Mutating a minibinder against a Spirochaetia FCP1 homology domain-containing protein

The target was an FCP1 homology domain-containing protein from Spirochaetia: MKLVFDMDNTLSDDFGNKLRPGIKPLLERLKKEGHSLILWTNSGRARAIEILKRNELYEFFDTRIYREDYDPENKKLMKDISLIQADILIDDDPAEIAFNQKNKQKAILVKAYRGKEVETDEEETLKIYKAIQKVNKPFWLF

The starting binder was: NLLRLAFRAYLILRRLIEDGNSSAAAQFLARAAKKLFLALRRRYDDENDDDDDDDDRRRRRRRRRR

Folding the sequences together gives this model.
Amino acid sequence: MKLVFDMDNTLSDDFGNKLRPGIKPLLERLKKEGHSLILWTNSGRARAIEILKRNELYEFFDTRIYREDYDPENKKLMKDISLIQADILIDDDPAEIAFNQKNKQKAILVKAYRGKEVETDEEETLKIYKAIQKVNKPFWLF
Amino acid sequence: NLLRLAFRAYLILRRLIEDGNSSAAAQFLARAAKKLFLALRRRYDDENDDDDDDDDRRRRRRRRRR
């Protein structure tokens, strides 16, 4: 599947200083299972590249979409994942989730990661994986 | 759909440039594809606003940045 990940508060904290616990193993596993990973962030290109490279996440993504690519005038345009025929959006912003669901796209709302290490953050990464697996293995296949 | 084609063409051309194929032609085509995508998206948003059954929903598309 084509899986679209937000960066801020999904992969990392607000400043790109800490990664969500378990996020790297999740991305590694998804790639090993044959998924295509796409980064789509409203963050500017320079900031996003710096955060991705500093945290060794840059090479996980086959495609990286920054604010300048889809919303250069900063008009708060939504991440319409149908434009790239993606399968799932993973994002902490309820508005992005609601937009894509209204546009008949699958989307997984995640708890915003703020850099505070709490036990529920590891559970959130497991929940993300399980939600992706439900889309990948619908009931009628088993 | 021209909108999807233009955006995907832009992303493909940008990837070629990032991978070292930074010829003047590739850069020109990438800029042209991006301009086409953005122009088509503005036109599409205007047409959808006209076609919506509920006008109240159109005005609620503002979102917070992250």
């Amino acid at each position: 599947m084509k899986l679209v990940f937000d960066m801020d508060n999904t992969l990392s904290d607000d400043f790109g200083n800490k990664l969500r616990p378990g996020i790297k193993p999740l991305l590694e596993r998804l790639k090993k299972e044959g998924h295509s990973l796409i980064l789509w962030t409203n963050s500017g290109r320079a900031r996003a590249i710096e955060i991705l490279k500093r945290n060794e996440l840059y090479e996980f993504f086959d495609t990286r979409i920054y604010r300048e690519d889809y919303d250069p005038e900063n008009k708060k345009l939504m991440k319409d994942i149908s434009l790239i025929q993606a399968d799932i959006l993973i994002d902490d912003d309820p508005a992005e989730i609601a937009f894509n669901q209204k546009n008949k796209q699958k989307a997984i709302l995640v708890k915003a990661y703020r850099g505070k290490e709490v036990e529920t953050d590891e559970e959130e990464t497991l929940k993300i994986y399980k939600a992706i697996q439900k889309v990948n293995k619908p009931f009628w296949l088993f | 759909n021209l909108l999807r084609l233009a955006f995907r063409a832009y992303l493909i051309l940008r990837r070629l440039i990032e991978d070292g194929n930074s010829s003047a032609a590739a850069q020109f085509l990438a800029r042209a594809a991006k301009k086409l995508f953005l122009a088509l998206r503005r036109r599409y948003d205007d047409e959808n606003d006209d076609d919506d059954d509920d006008d109240d929903r159109r005005r609620r598309r503002r979102r917070r940045r992250r």

All structures and effects on binding described here were computed predictions, not measurements.

1. The first variant combined K34→M and R41→L in helix 2 with R65→M in the tail. Binder K34 had hydrogen-bonded to the target's E68 backbone and rested on D69, R41 had lain against target L77 and bonded to the M78 backbone, and R65 had grazed target N42 and R67. Carrying these mutations, the binder was predicted to interact far more weakly than the starting design. It could not be placed reliably on the target. Losing the backbone hydrogen bonds was a plausible cause, though no single mutation could be blamed.

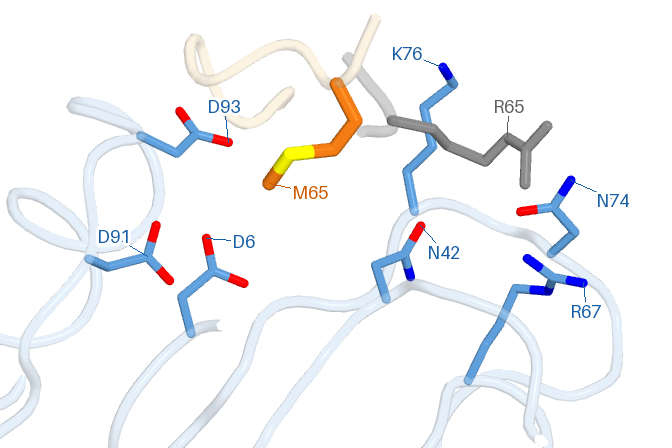
R65→M overlaid on the earlier pose, with the old side chain gray, the new one orange and target residues, including N42 and R67, blue. In every panel, a dashed line is a polar contact in that particular model; a bond that most other predictions lack is treated as absent in the text.

2. L38→R replaced a helix 2 leucine that sat against target P72. As a result, predicted affinity decreased relative to the starting design. No dependable binding mode emerged, but a flexible, charged side chain was probably a poorer partner for the nonpolar proline ring.

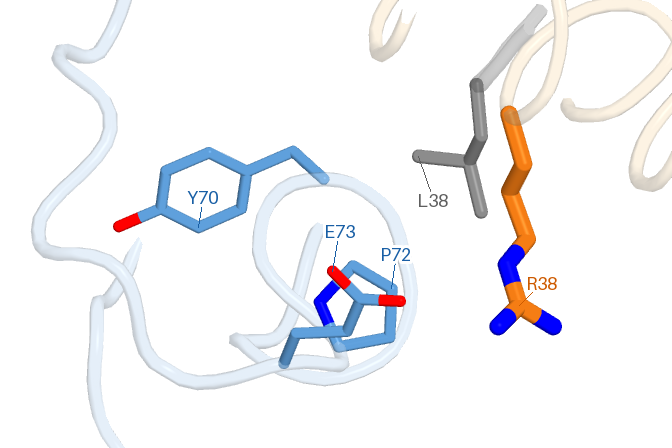
L38→R beside target Y70, P72 and E73.

3. In helix 1, Y10→K removed a tyrosine that both leaned on target D69 and hydrogen-bonded to it. The computed outcome for binding was a steep decline, with the binder's position left uncertain. Lysine could in principle have paired with the aspartate, so the result suggested that the ring and its hydroxyl mattered more than an opposite charge.

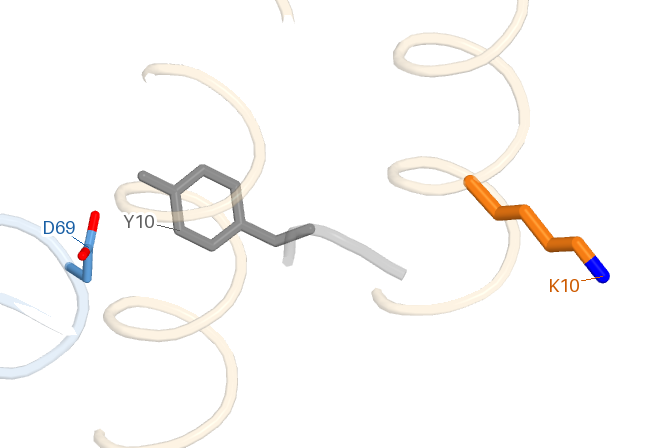
Y10→K overlaid on the earlier pose, beside target D69.

4. L38→W exchanged the leucine on target P72 for a large aromatic residue. The predicted verdict on binding was unfavorable, and the starting design remained the best design so far. There was no trustworthy pose to inspect. Since arginine had also fallen short, the site seemed to prefer a nonpolar side chain of moderate size.

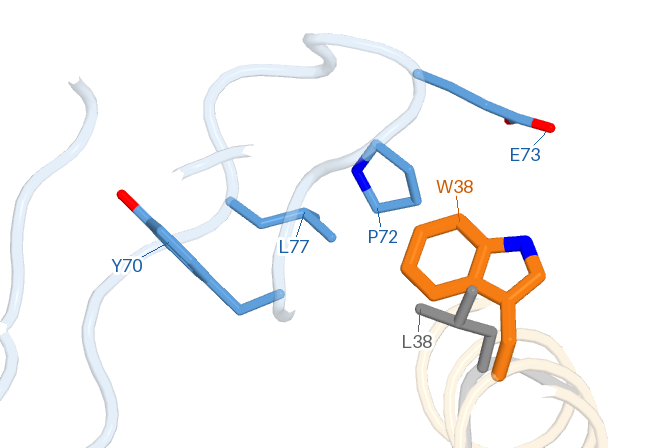
L38→W with target Y70, P72, E73 and L77.

5. R8→I changed a helix 1 arginine that hydrogen-bonded to target Q85 and lay near the positive charge of target K2. With isoleucine in place, the binder was predicted to far outperform the starting design, and the mutation was carried forward. I8 only brushed target L83 and Q85, but the binder shifted, bringing its R4 against target Q85 and its R14 against target D69. A bulky, uncharged residue may have relieved repulsion while suiting the neighboring nonpolar surface.

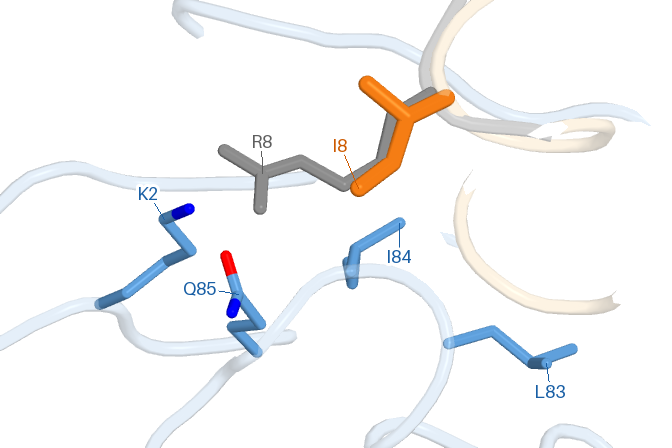
R8→I near target K2, L83, I84 and Q85.

6. I8→Q put a polar amide where the isoleucine had lightly touched target L83 and Q85. Carrying it, the binder formed a weaker modelled interaction than the best design so far. Q8 hydrogen-bonded to target Q85 and the L83 backbone and packed against I84. However, the pose moved, and binder R14 lost its packing on target D69 while binder E18 lost a salt bridge to target R45. Those distant losses may have outweighed the local gains.

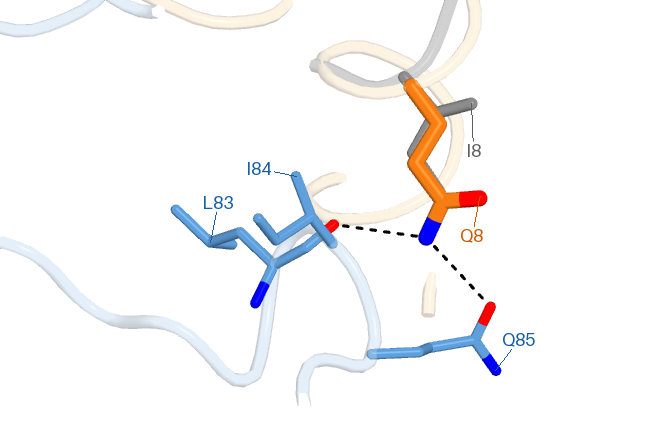
I8→Q beside target L83, I84 and Q85.

7. K34→H replaced the helix 2 lysine that bonded to the target's E68 backbone and rested on D69. As a result, predicted affinity roughly held, and the mutation was not kept. In a shifted pose, histidine preserved both contacts and added a hydrogen bond to the target's D69 backbone. Either side chain apparently served as a polar partner for this stretch of main chain.

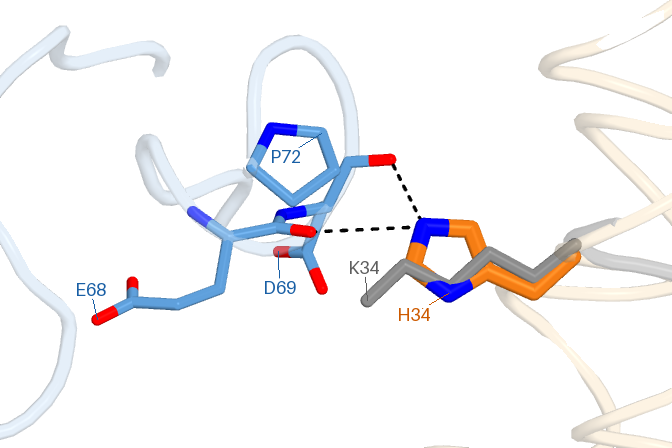
K34→H with target E68, D69 and P72.

8. The mutation L11→A shortened a helix 1 side chain that packed against target I65. The predicted outcome was a large decline in binding, and no reliable pose was found. Alanine was probably too short to reach the isoleucine, leaving a gap in the hydrophobic contact.

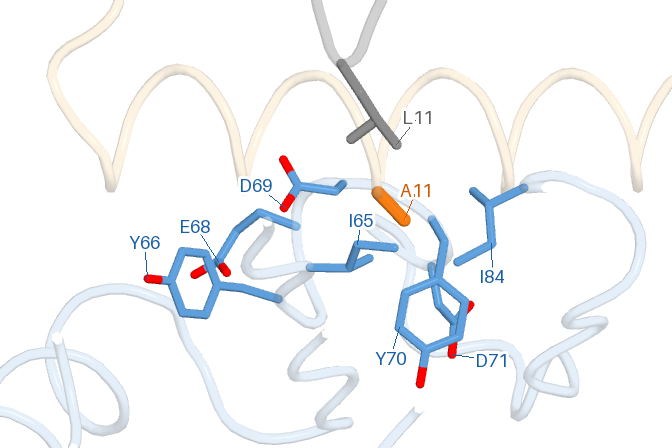
L11→A overlaid on the earlier pose, among target residues including I65, D69, Y70 and I84.

9. R41→Y altered the helix 2 arginine that lay along target L77 and bonded to the M78 backbone. The computed verdict on binding was unfavorable. Tyrosine retained both interactions and also reached target L83. As the binder moved, its L38 met target Y70, its R42 formed a salt bridge with target E73, and its D45 settled on target L77. These added contacts did not explain the decline.

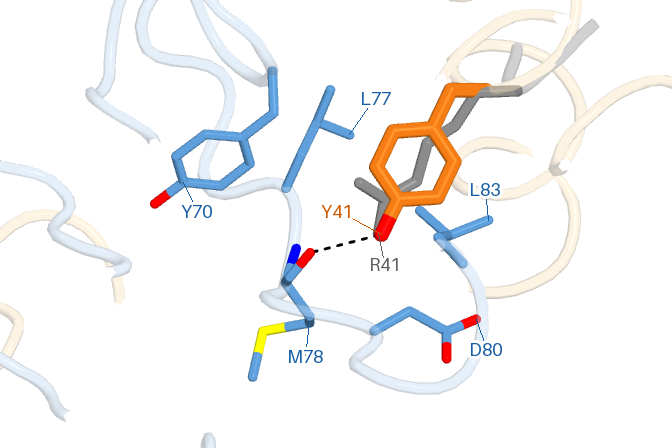
R41→Y near target L77, M78 and L83.

10. This variant combined R4→Q, K34→H and D54→E. In helix 1, R4 had bonded to the target's S82 backbone and lain across L83 and Q85; K34 had engaged target E68 and D69; and D54, in the tail, had no lasting contact. With all three in place, the binder about matched the best design so far in predicted binding, and none was kept. Q4 retained the S82 bond and L83 packing, and H34 bonded to the E68 and D69 backbones. Binder F7 gained packing on target D69 as binder R14 lost it, and binder F37 left target Y70. Preserving the backbone bonds may have made the changes tolerable.

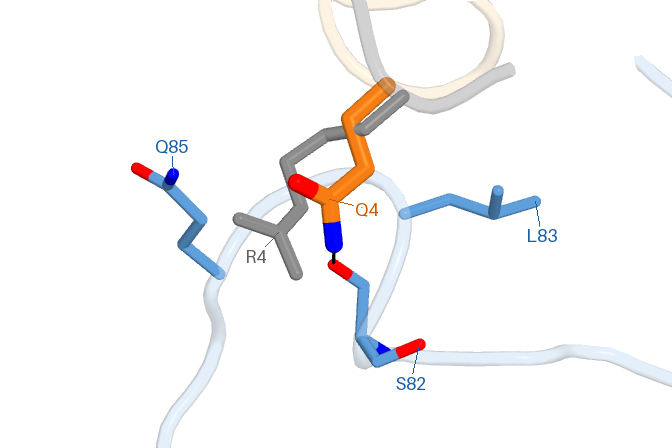
R4→Q beside target S82, L83 and Q85.

11. R4→F came with R65→K and R66→F in the tail. Of the old residues, only R4 had steady contacts, with target S82, L83 and Q85. As a result of these mutations, predicted affinity decreased sharply. In the altered pose, F4 lay against target L83, I84 and Q85, binder I8 reached target I84, K65 grazed target K76, and F66 stayed free. Unlike arginine or glutamine, the phenylalanine side chain could not bond to the S82 backbone, a likely cost, although the tail mutations could not be excluded.

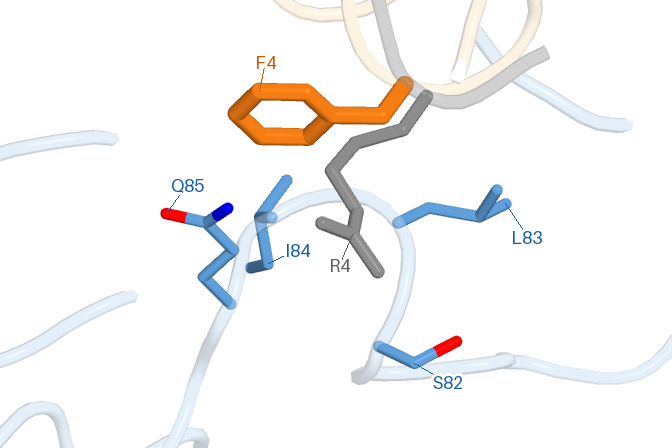
R4→F with target S82, L83, I84 and Q85.

12. I8→A trimmed the isoleucine that skimmed target L83 and Q85. Carrying alanine, the binder was predicted to interact far more weakly than the best design so far, and its placement became uncertain. Removing the original positive charge therefore seemed insufficient to explain isoleucine's advantage. Across arginine, glutamine, alanine and isoleucine, nonpolar bulk best accounted for the preference.

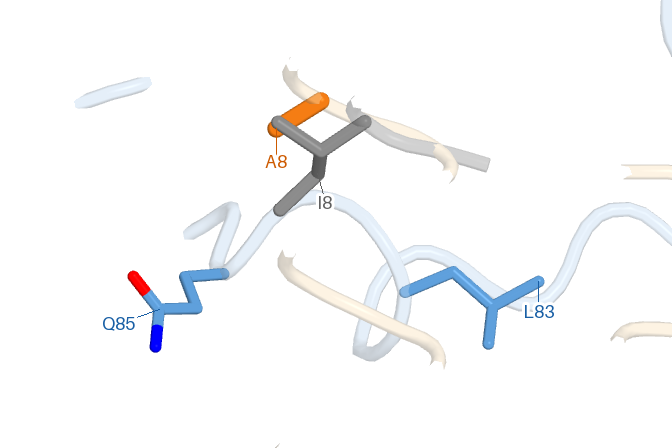
I8→A beside target L83 and Q85.

13. R14→S replaced a helix 1 arginine that bonded to the target's R64 backbone and both packed and formed a salt bridge with target D69. As a result, predicted affinity increased, and S14 joined I8 in the best design so far. Serine scarcely reached D69, but the binder repositioned so that its E18 packed against and hydrogen-bonded to target Y58 and formed a salt bridge with target R64. The smaller residue may have let this end of the helix settle more favorably.

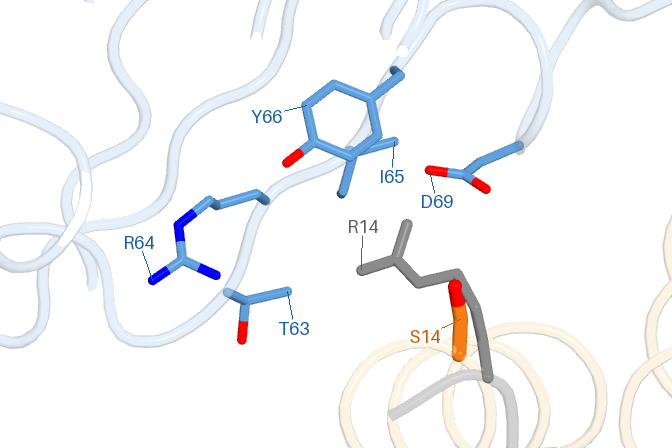
R14→S near target R64, I65, Y66 and D69.

14. The mutations F7→V, R41→Y and R59→S were made together. F7 in helix 1 had nestled among target W40, I65, Y70, L83 and I84, R41 had bonded to the target's M78 backbone, and R59 in the tail had rested on target K76. The computed outcome was a large decline in binding, without a dependable pose. Valine probably underfilled the hydrophobic pocket, but R41→Y had already been unfavorable alone, and the contributions could not be separated.

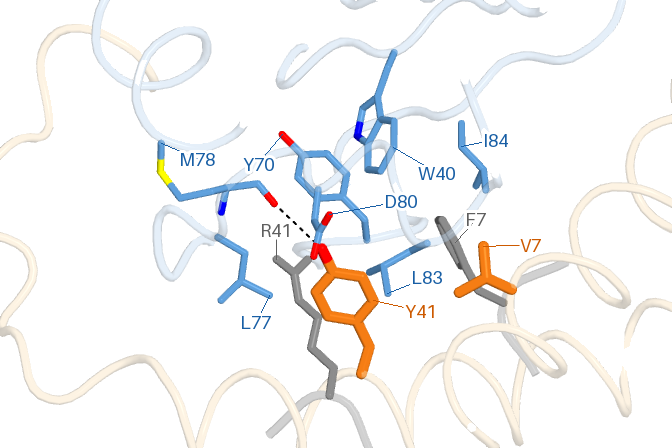
R41→Y and F7→V among target residues including W40, Y70, M78, L83 and I84.

15. L38→A, R41→W and D45→E all fell in helix 2. The old residues had, respectively, packed against target P72, bonded to the target's M78 backbone and brushed target L77. For this combination, the predicted binding verdict was strongly unfavorable, and the binder could not be positioned with confidence. Lost packing at 38 and a rigid ring at 41 were both plausible causes, though neither mutation was tested alone.

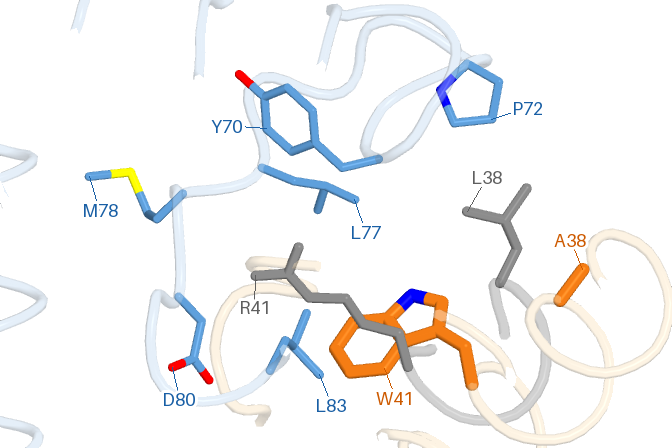
R41→W and L38→A near target Y70, P72, L77 and M78.

16. R15→L exchanged a helix 1 arginine that hydrogen-bonded to the target's D62 backbone. With leucine in place, the binder fell far below the best design so far in predicted binding. L15 made only glancing contact with target D62 and R64, and binder E18 lost its packing against target Y58 and Y66. A hydrogen bond from position 15 may have helped hold this part of the helix down.

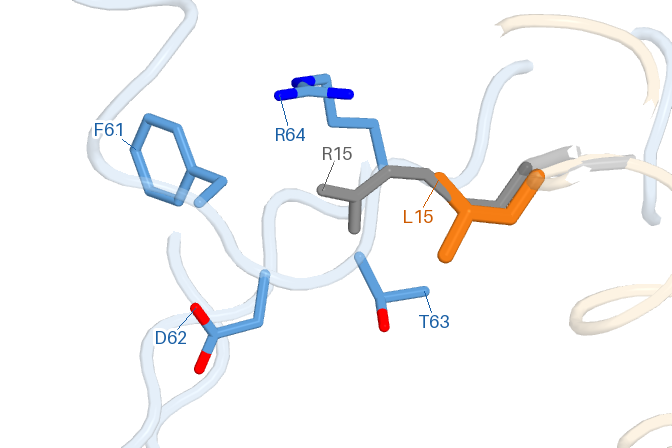
R15→L beside target F61, D62, T63 and R64.

17. R4→M, S14→A and R15→Y were combined in helix 1. R4 had bonded to the target's S82 backbone and leaned on L83, S14 had grazed target D69, and R15 had bonded to the target's D62 backbone. Carrying these mutations, the binder formed a far weaker modelled interaction than the best design so far. No reliable pose emerged. Losing the arginines' backbone bonds would have fitted the earlier results, but the cause was not isolated.

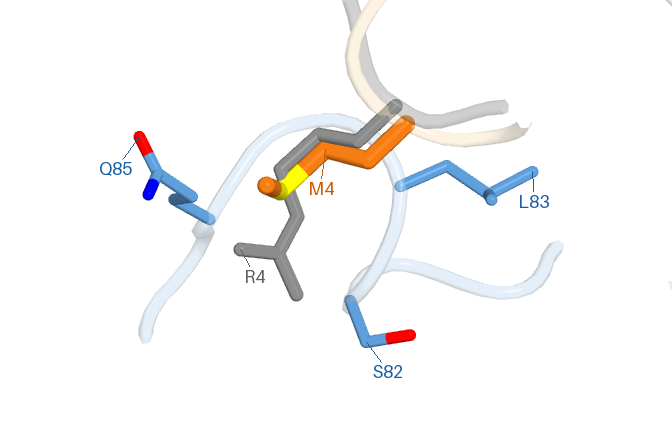
R4→M with target S82, L83 and Q85.

18. R15→N was combined with K34→H and D54→E. R15 and K34 had bonded to the backbones of target D62 and E68, respectively, while D54 had no steady partner. As a result of the three mutations, predicted affinity increased, and all were kept. N15 hydrogen-bonded to both the backbone and side chain of target R64, H34 bonded to the target's E68 and D69 backbones, and E54 remained free. The pose shifted: binder I8 gained packing on target I84 and binder L11 on target T63 and D69, while binder F7 left target I65 and binder F37 left target Y70. N15 was a plausible contributor, since the other two mutations had appeared in neutral variants, but it was never tested alone.

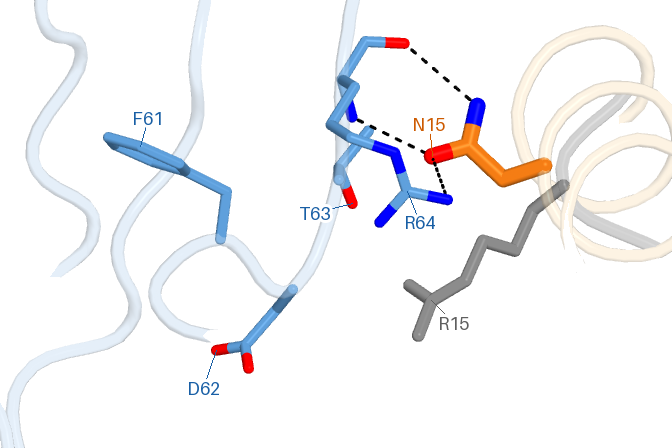
R15→N beside target F61, D62, T63 and R64.

The best design overall carried R8→I, R14→S, R15→N, K34→H and D54→E. It had a confidently modelled interface and was predicted to bind far better than the starting design.

Its sequence was: NLLRLAFIAYLILSNLIEDGNSSAAAQFLARAAHKLFLALRRRYDDENDDDDDEDDRRRRRRRRRR

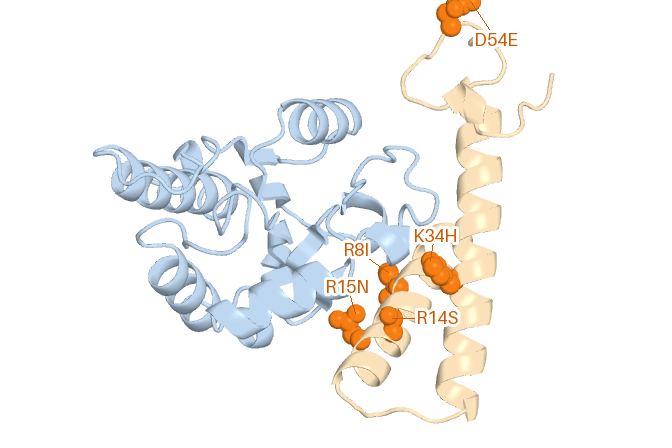
The whole final complex, with the target pale blue, the binder pale orange and the side chains that differed from the start as orange spheres.

Taken together, the predictions favored a hydrophobic face on binder helix 1. An aromatic F7 sat among target W40, Y70, L83 and I84, flanked by binder L3 on target L83, I8 on target I84 and L11 on target I65. From helix 2, F37 also covered target L83, and a medium-sized nonpolar L38 suited target P72.

Around that core, the predictions favored hydrogen bonds, many to the target's backbone: arginine or glutamine at binder position 4 for target S82, tyrosine at 10 for the D69 side chain, asparagine at 15 for R64, lysine or histidine at 34 for E68, and arginine at 41 for M78. They also preferred a small serine to arginine at 14, with the acidic binder residues E18 and D19 engaging target Y58 and R64 in the final pose, and E18 reaching target R45 as well.

The predictions argued against alanine at binder positions 8 or 11, lysine at 10, arginine or tryptophan at 38, and nonpolar or aromatic replacements at 4, 15 and 41, although the evidence at 4 came only from combined mutations. Extra contacts at a mutated residue did not reliably improve predicted binding, which seemed to depend as much on how the whole binder settled against the target.